# Nanobody substitutions against a mycobacterial Asp23/Gls24 protein

The target is an Asp23/Gls24 family envelope stress response protein from Mycobacterium.

Target sequence: MTDKGPGGEDEKFSRGSTVVHDRVAQRLAVQAALETEHVCPHSSGLDKITGKALPHAQLTVRGNRVRGDVKVAVQWPAPAVQVARNVQRNVVRALSGLAGFDVDDVDVTVAHVSRVSSRRVQ

Starting nanobody, numbered sequentially: QVKLEESGGGLVQAGGSLRLSCAASERTDSVTFAAWFRQAPGAEREFVAVIFWKSGSTYYADSVKGRFTISRDNAKVTVYLQMNNLKREDTAVYFCAVDLLTSGGRKSSRYIYWGQGTQVTVSS

This is the structural model for those sequences.
Amino acid sequence: MTDKGPGGEDEKFSRGSTVVHDRVAQRLAVQAALETEHVCPHSSGLDKITGKALPHAQLTVRGNRVRGDVKVAVQWPAPAVQVARNVQRNVVRALSGLAGFDVDDVDVTVAHVSRVSSRRVQ
Amino acid sequence: QVKLEESGGGLVQAGGSLRLSCAASERTDSVTFAAWFRQAPGAEREFVAVIFWKSGSTYYADSVKGRFTISRDNAKVTVYLQMNNLKREDTAVYFCAVDLLTSGGRKSSRYIYWGQGTQVTVSS
């Protein structure tokens, strides 16, 4: 359903919701994840084209309920389990506080660990 | 307890401008985001704008994009909303919301704090 035109915002199936669309929810989740300590952006050459850059959020909005997952990259050294918990908290708070969702499940996965390249002591 | 102090609301003619401010009572090093919401009479509260603190990234509701600008002052935990080209449908009570880690003995306490609201009325 990519061809809606300018007057398609009042489709009957979407009527009655004042909540932001899936795409905005996914953008909020990505930004909340990036605000989390030790989370870093990560992409390889094709990731920008394929949409696989990290953080990556795959969220489904049904009515006012949101579920899905967020994949993040973490800058090593970092306590990866605690970072994932902090990301989940930040994402849930952004989605519920900003967009008013009831967040069912948001699973956070550390999909990449970015190792600090040794900087030669100058 | 953290309190948010909102200011800058008032009565303005259509096409005019207002600048809202929201200041936190405590300084903190850990802010995730600050946002503005509004609630028109008889309507549900709706999102207006957010700024993510570390990155400075901003997002706007479609209804205000291009007319409103959210910004922040890092040093004071203050968030602003510049509202230009105001329209009658912008009439609402505007609320700020800030996701803050309060300083004190419990550093794990991170809560969204809400202001009391400031009235913006746009007349024809």
């Amino acid at each position: 359903m990519t061809d809606k035109g300018p007057g398609g915002e009042d489709e009957k199936f979407s009527r009655g919701s004042t909540v932001v669309h899936d795409r905005v929810a996914q953008r909020l989740a990505v930004q909340a994840a990036l605000e989390t300590e030790h989370v870093c952006p990560h992409s390889s050459g094709l990731d920008k084209i394929t949409g696989k850059a990290l953080p990556h959020a795959q969220l489904t909005v049904r009515g006012n309920r949101v579920r899905g997952d967020v994949k993040v990259a973490v800058q090593w050294p970092a306590p990866a389990v605690q970072v994932a918990r902090n990301v989940q908290r930040n994402v849930v708070r952004a989605l519920s506080g900003l967009a008013g969702f009831d967040v069912d499940d948001v699973d956070v996965t550390v999909a990449h660990v970015s190792r600090v390249s040794s900087r030669r002591v100058q | 307890q953290v309190k948010l102090e909102e200011s800058g609301g008032g009565l303005v003619q259509a096409g005019g401008s207002l600048r809202l401010s929201c200041a936190a009572s405590e300084r903190t090093d850990s802010v995730t985001f600050a946002a503005w919401f509004r609630q028109a009479p008889g309507a549900e509260r709706e999102f207006v704008a957010v700024i993510f603190w570390k990155s400075g990234s901003t997002y706007y509701a479609d209804s205000v994009k291009g007319r409103f600008t959210i910004s922040r002052d890092n040093a004071k935990v203050t968030v602003y909303l510049q509202m230009n080209n105001l329209k009658r449908e912008d009439t609402a009570v505007y609320f700020c919301a800030v996701d803050l880690l309060t300083s004190g003995g419990r550093k794990s306490s991170r809560y969204i704090y809400w202001g009391q609201g400031t009235q913006v009325t746009v007349s024809s």

Every structure and change in binding described here is predicted, not measured.

## Round 1: F52S, S57K

Before ordering F to S at position 52 and S to K at position 57, should we expect them to hurt binding? Yes, predicted binding suffers greatly.

In the binder's CDR2, F52 lies against target L28, Q31, A32 and E35, while S57 hydrogen-bonds to Q31. The variant has no reliable pose. Losing the broad ring is a plausible cause, though the lysine may contribute.

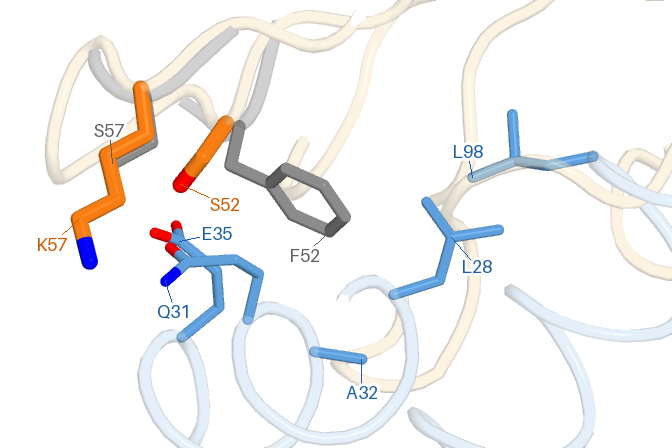
F52S and S57K overlaid on the earlier pose near target L28, Q31 and E35, with old side chains gray, new ones orange and target residues blue. These views use one predicted model apiece and draw its polar contacts as dashes; a bond that most other predictions lack is treated as absent in the text.

## Round 2: F33N, D99E

With F to N at position 33 and D to E at position 99, would the binder lose grip? Yes, its modelled grip loosens sharply.

Binder F33 touches target A94 and L98, and binder D99 forms a salt bridge with target R93. No dependable pose remains. Asparagine may be too polar for that patch, and glutamate may misplace the charge.

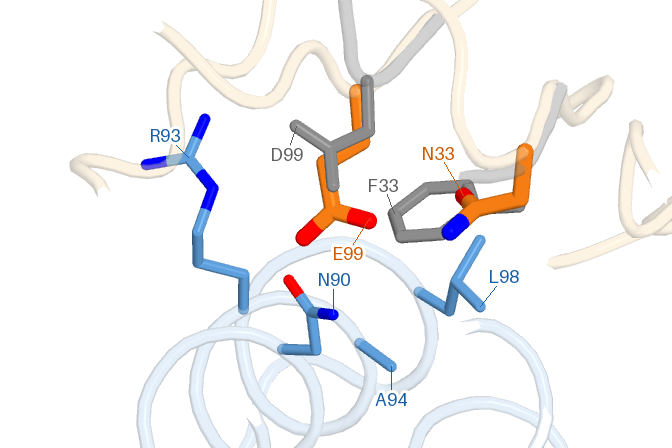
F33N and D99E on the earlier pose, near target R93, A94 and L98.

## Round 3: S55R, K107P

Is the variant with S to R at position 55 and K to P at position 107 going to bind worse? No, it is predicted to bind better, and becomes the running best.

Binder R55 gives up serine's side-chain hydrogen bond to target E35 but keeps the backbone one. It also rests against target L34 and hydrogen-bonds to that residue's backbone. This longer reach may explain the gain, although position 107, without steady target contact before or after, could act through CDR3's shape.

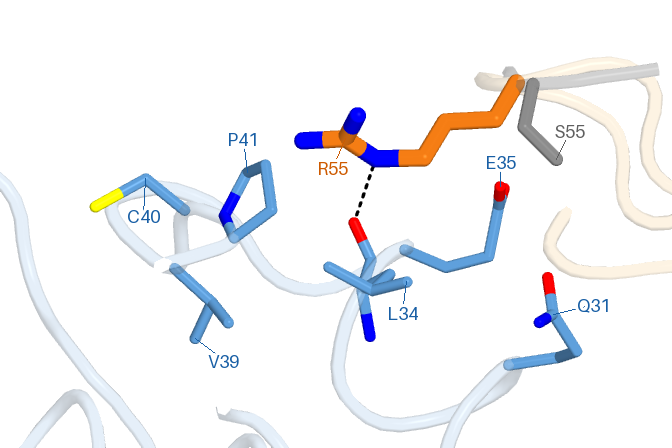
S55R near target L34, E35 and P41.

## Round 4: F33V, L100F, L101F

Good or bad for binding: F to V at position 33, with L to F at positions 100 and 101? Very bad, by prediction.

The variant cannot be placed confidently. Neither binder leucine holds a steady target contact, so suspicion falls on valine being too short to reach target L98, though the added rings could disturb CDR3.

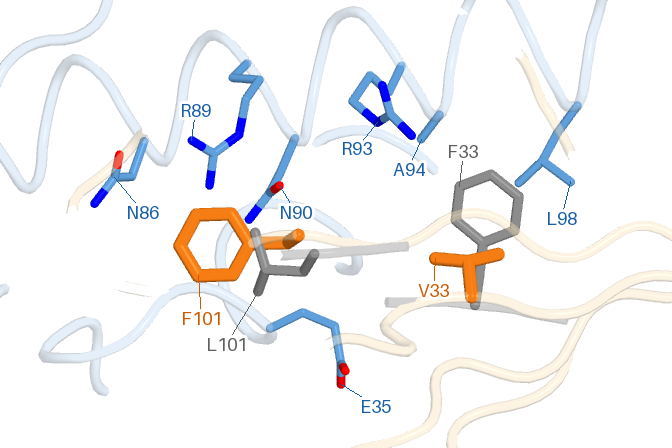
F33V and L101F on the earlier pose, near target R89, A94 and L98.

## Round 5: K54R, I112R

Before we order K to R at position 54 and I to R at position 112, do they hurt binding? Yes, computed binding suffers.

Binder R54 keeps lysine's contacts with target E35. Binder R112 still touches target G97 and adds a hydrogen bond to its backbone. These contacts do not explain the loss.

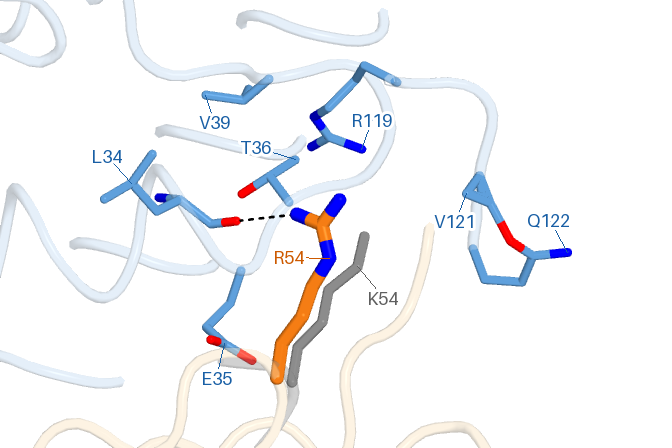
K54R near target L34, E35 and T36.

## Round 6: T102V, S103P

Would T to V at position 102 and S to P at position 103 loosen the binder's grip? Yes, its predicted grip loosens.

Neither CDR3 position touches the target steadily in either design, so contacts offer no explanation. Proline restricts the backbone and might alter the loop's shape.

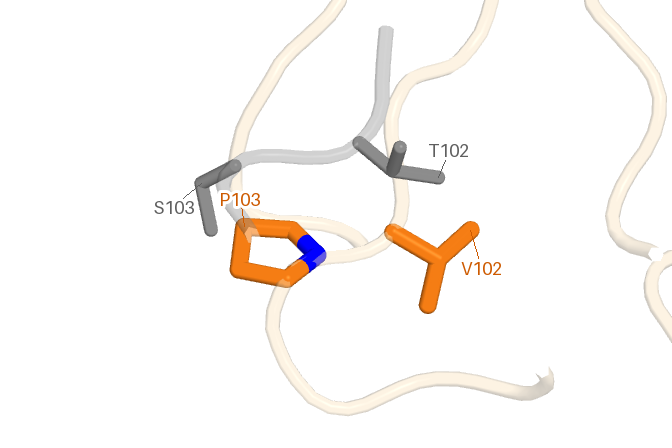
T102V and S103P, with no target residue close enough to draw.

## Round 7: L100Y, L101D

Will L to Y at position 100 and L to D at position 101 make binding worse? Yes, it is expected to be worse.

Where the leucines have no steady contact, binder Y100 grazes target R93 and binder D101 forms a salt bridge with target R89. However, binder K65 now sits near target R27, and repulsion between these positive charges may offset the new bridge.

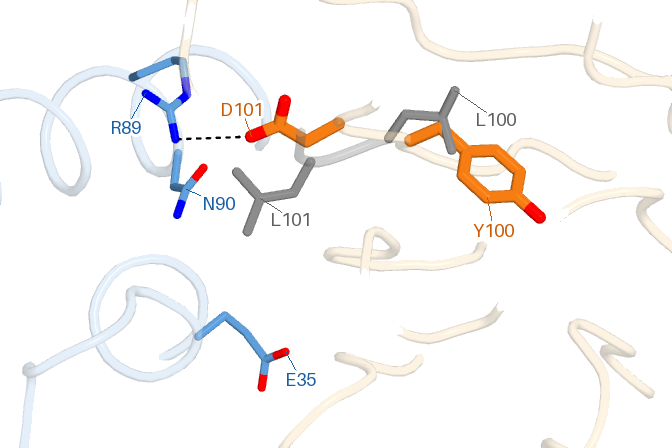
L100Y and L101D near target E35, R89 and N90.

## Round 8: T32S, R55S, L101P

Good or bad: T to S at position 32, R to S at position 55 and L to P at position 101? Very bad for predicted binding.

In the running best, binder T32 touches target E35 and binder R55 reaches target L34. The variant has no trustworthy pose, perhaps because both side chains shrink or because proline distorts CDR3.

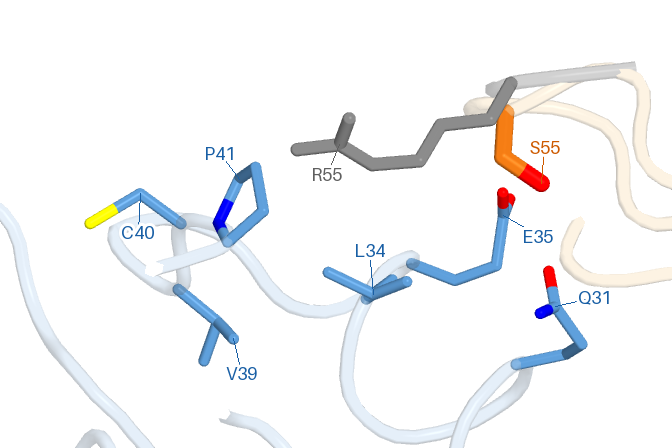
R55S on the earlier pose, near target L34 and E35.

## Round 9: F52N, L101T, T102Y

Before they go on the order sheet, do F to N at position 52, L to T at position 101 and T to Y at position 102 hurt binding? Yes, modelled binding suffers severely.

Binder F52 spans target L28, Q31, A32, E35 and L98, whereas the other two positions lack steady contacts. As in round 1, no reliable pose emerges, suggesting that a small polar residue cannot replace this ring.

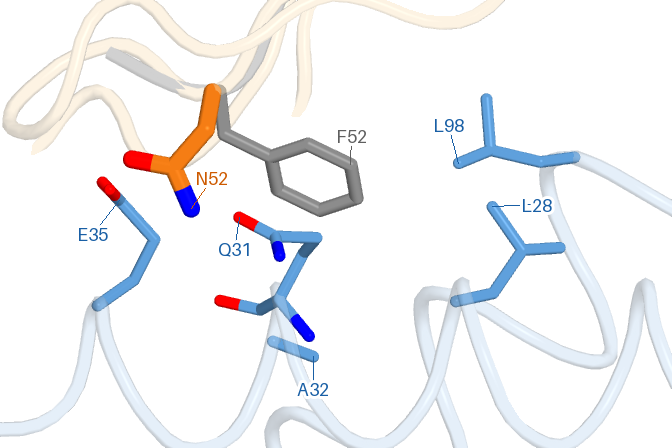
F52N on the earlier pose, near target L28, A32 and L98.

## Round 10: D99Q, L101R, G105W

If made with D to Q at position 99, L to R at position 101 and G to W at position 105, would the binder lose grip? Yes, its computed grip loosens greatly.

Of these binder residues, only D99 has a steady partner, target R93, and neutral glutamine cannot form their salt bridge. That may be why the pose becomes uncertain, though the other substitutions are not excluded.

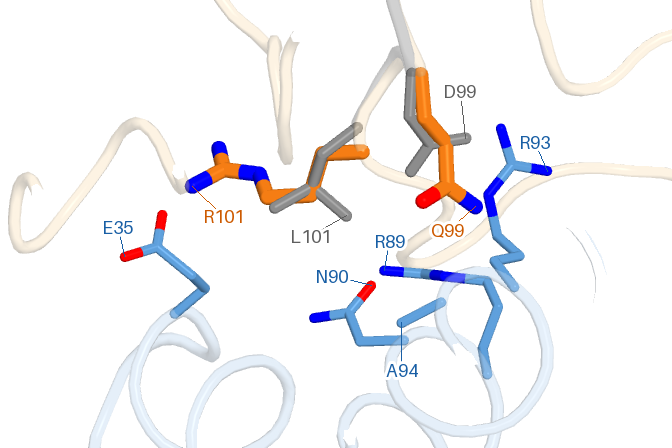
D99Q and L101R on the earlier pose, near target R89 and R93.

## Round 11: F33W, K54R, L101S

Is the variant with F to W at position 33, K to R at position 54 and L to S at position 101 going to bind worse? No, predicted binding is better, and all three enter the running best.

Binder W33 keeps the contact with target L98 but not A94, and binder framework residue F47 now meets L98 too. Binder R54 holds target E35 as lysine does, and position 101 still lacks steady contact. Fuller burial of L98 is a plausible reason, but no substitution is tested alone.

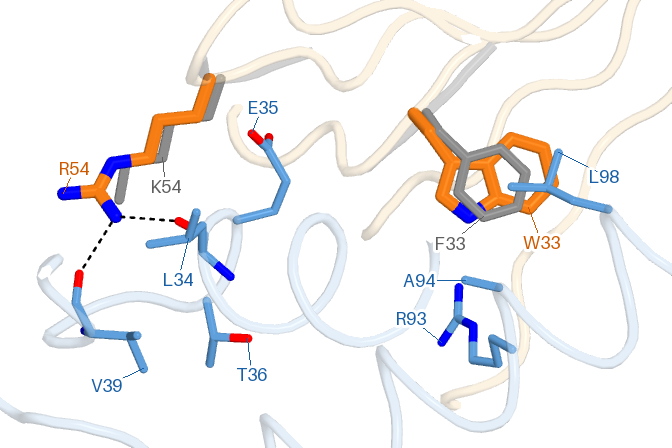
F33W and K54R near target E35, A94 and L98.

## Round 12: T32Y, R54W, R55L

Good or bad for binding: T to Y at position 32, R to W at position 54 and R to L at position 55? Very bad, as modelled.

All three binder positions contact target E35 in the running best, and R55 also touches target L34 and P41. No convincing pose remains, possibly because bulky, less polar groups suit the acidic E35 poorly.

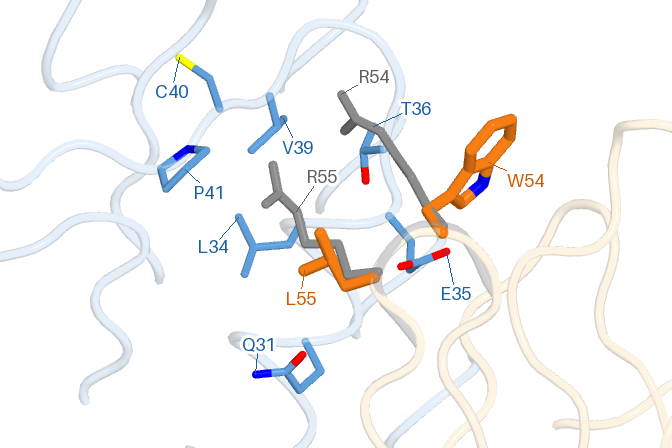
R54W and R55L on the earlier pose, near target L34, E35 and P41.

## Round 13: W33D, R54V, Y59W

Before ordering W to D at position 33, R to V at position 54 and Y to W at position 59, should we expect harm? Yes, predicted binding suffers heavily.

The original binder residues meet target L98, E35, and the V24 and R27 pair, respectively. The variant's placement is unreliable. A charge beside nonpolar L98 is a likely liability, although three contact sites change together.

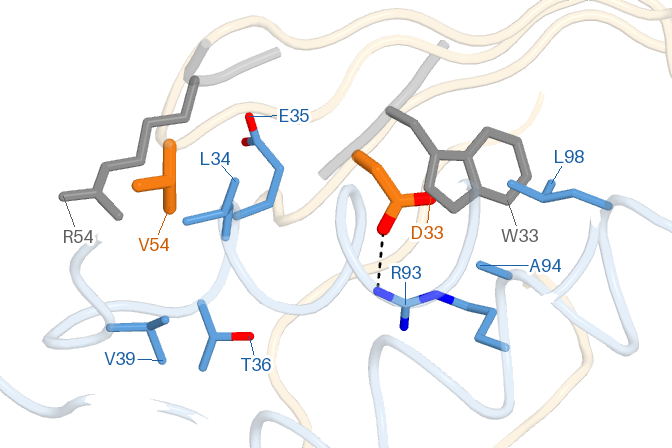
W33D and R54V near target E35 and L98.

## Round 14: V50I, F52L, R55S

Would V to I at position 50, F to L at position 52 and R to S at position 55 cost the binder grip? Yes, its expected grip is far looser.

Binder V50 and F52 both touch target L98, and binder R55 reaches target L34 and P41. No dependable pose survives. Hydrophobicity without the original shape may be insufficient, but losing R55 confounds that reading.

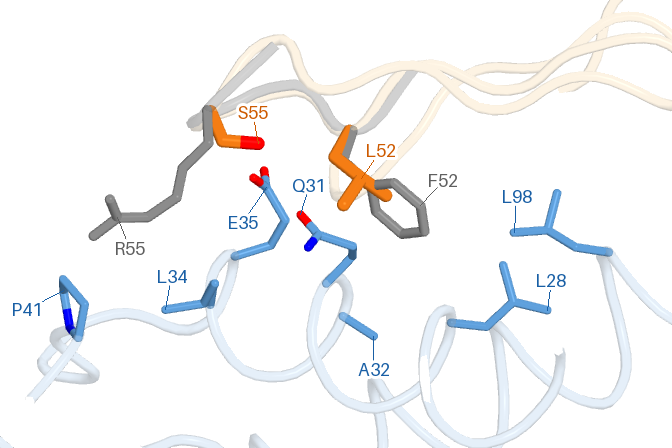
F52L and R55S on the earlier pose, near target L28, L34 and L98.

## Round 15: T32S, R54K, R55S

Will T to S at position 32, R to K at position 54 and R to S at position 55 make binding worse? Yes, computed binding is worse.

The pose shifts. Binder S32 only brushes target E35, while binder K54 keeps its contacts. Binder S55 hydrogen-bonds to target Q31 and E35 but loses L34 and P41, suggesting that the added bonds do not repay the lost packing.

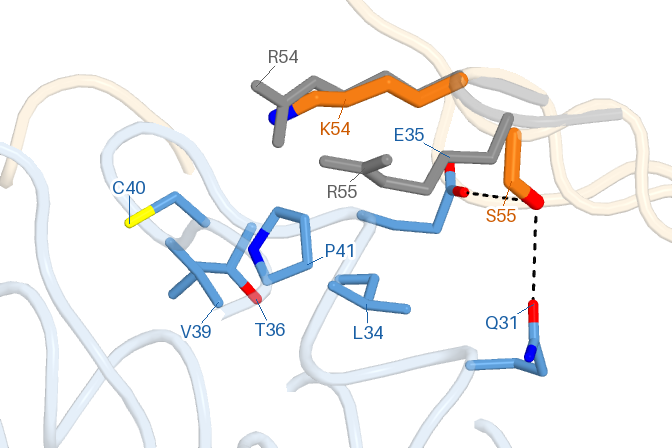
R54K and R55S near target Q31, L34, E35 and P41.

## Round 16: W53N, R54H

Good or bad: W to N at position 53 and R to H at position 54? Very bad for predicted binding.

Both positions keep their backbone hydrogen bonds to target E35, yet the binder moves. Its F52 loses target L28 and L98, while its Y59 picks up L28. The original side chains may therefore help seat CDR2.

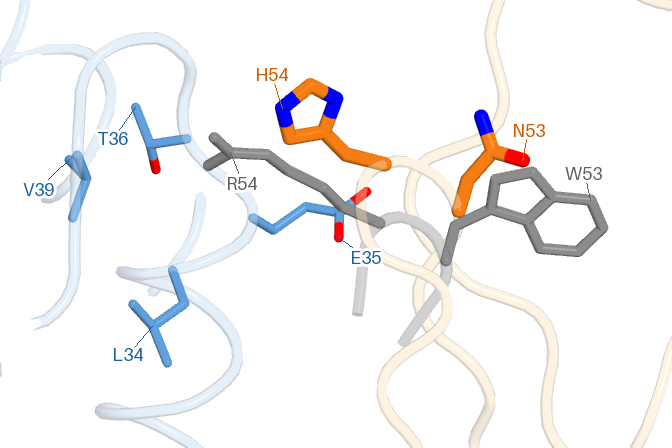
W53N and R54H near target L34, E35 and T36.

## Round 17: T32R, S109W

Before we order T to R at position 32 and S to W at position 109, do they hurt binding? Yes, modelled binding suffers.

Binder R32 leaves target E35, hydrogen-bonds to target N90 and presses against target R93. Binder position 109, previously without steady contact, gains a backbone hydrogen bond to R93, and binder Y59 gains target L28. Repulsion between the two arginines may outweigh these additions.

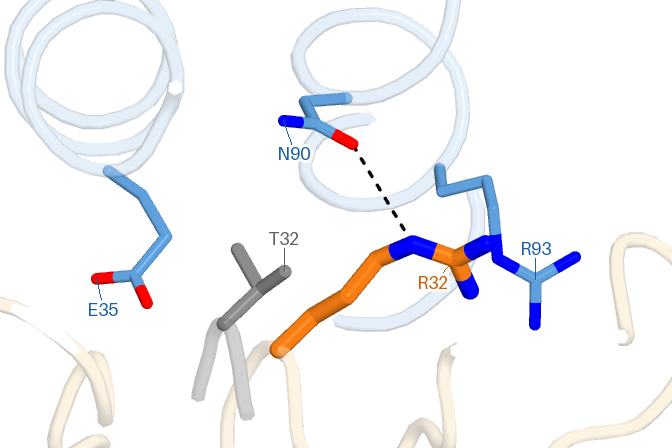
T32R near target E35, N90 and R93.

## What this target wants from a binder

The best design overall comes from round 11 and is predicted to bind far better than the start. It carries the new residues W33, R54, R55, S101 and P107.

Final sequence: QVKLEESGGGLVQAGGSLRLSCAASERTDSVTWAAWFRQAPGAEREFVAVIFWRRGSTYYADSVKGRFTISRDNAKVTVYLQMNNLKREDTAVYFCAVDLSTSGGRPSSRYIYWGQGTQVTVSS

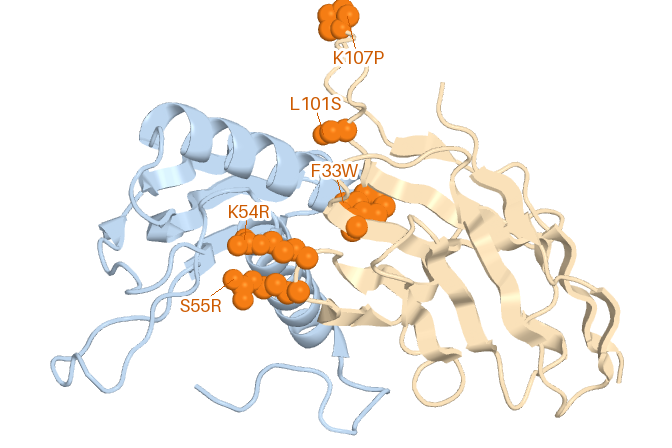
The final complex, with the target pale blue, the binder pale orange and side chains differing from the start as orange spheres.

The predictions favor a hydrophobic enclosure for target L98, built from binder W33, F37, F47, V50 and F52, with aromatic rings at positions 33 and 52. Around target E35, they favor binder T32 and the backbone hydrogen bonds of W53, R54 and R55, with a basic residue at 54 and a long arginine at 55 reaching target L34 and P41. Binder D99 supplies a short acidic partner for target R93, binder S57 a small hydrogen-bonding group for target Q31, and binder Y59 a ring against target V24 and R27.

They disfavor small or polar residues at binder positions 33 and 52, replacing D99, bulky hydrophobic substitutions around target E35, and positive charges beside target arginines. Because every round combines substitutions, these preferences remain inferences.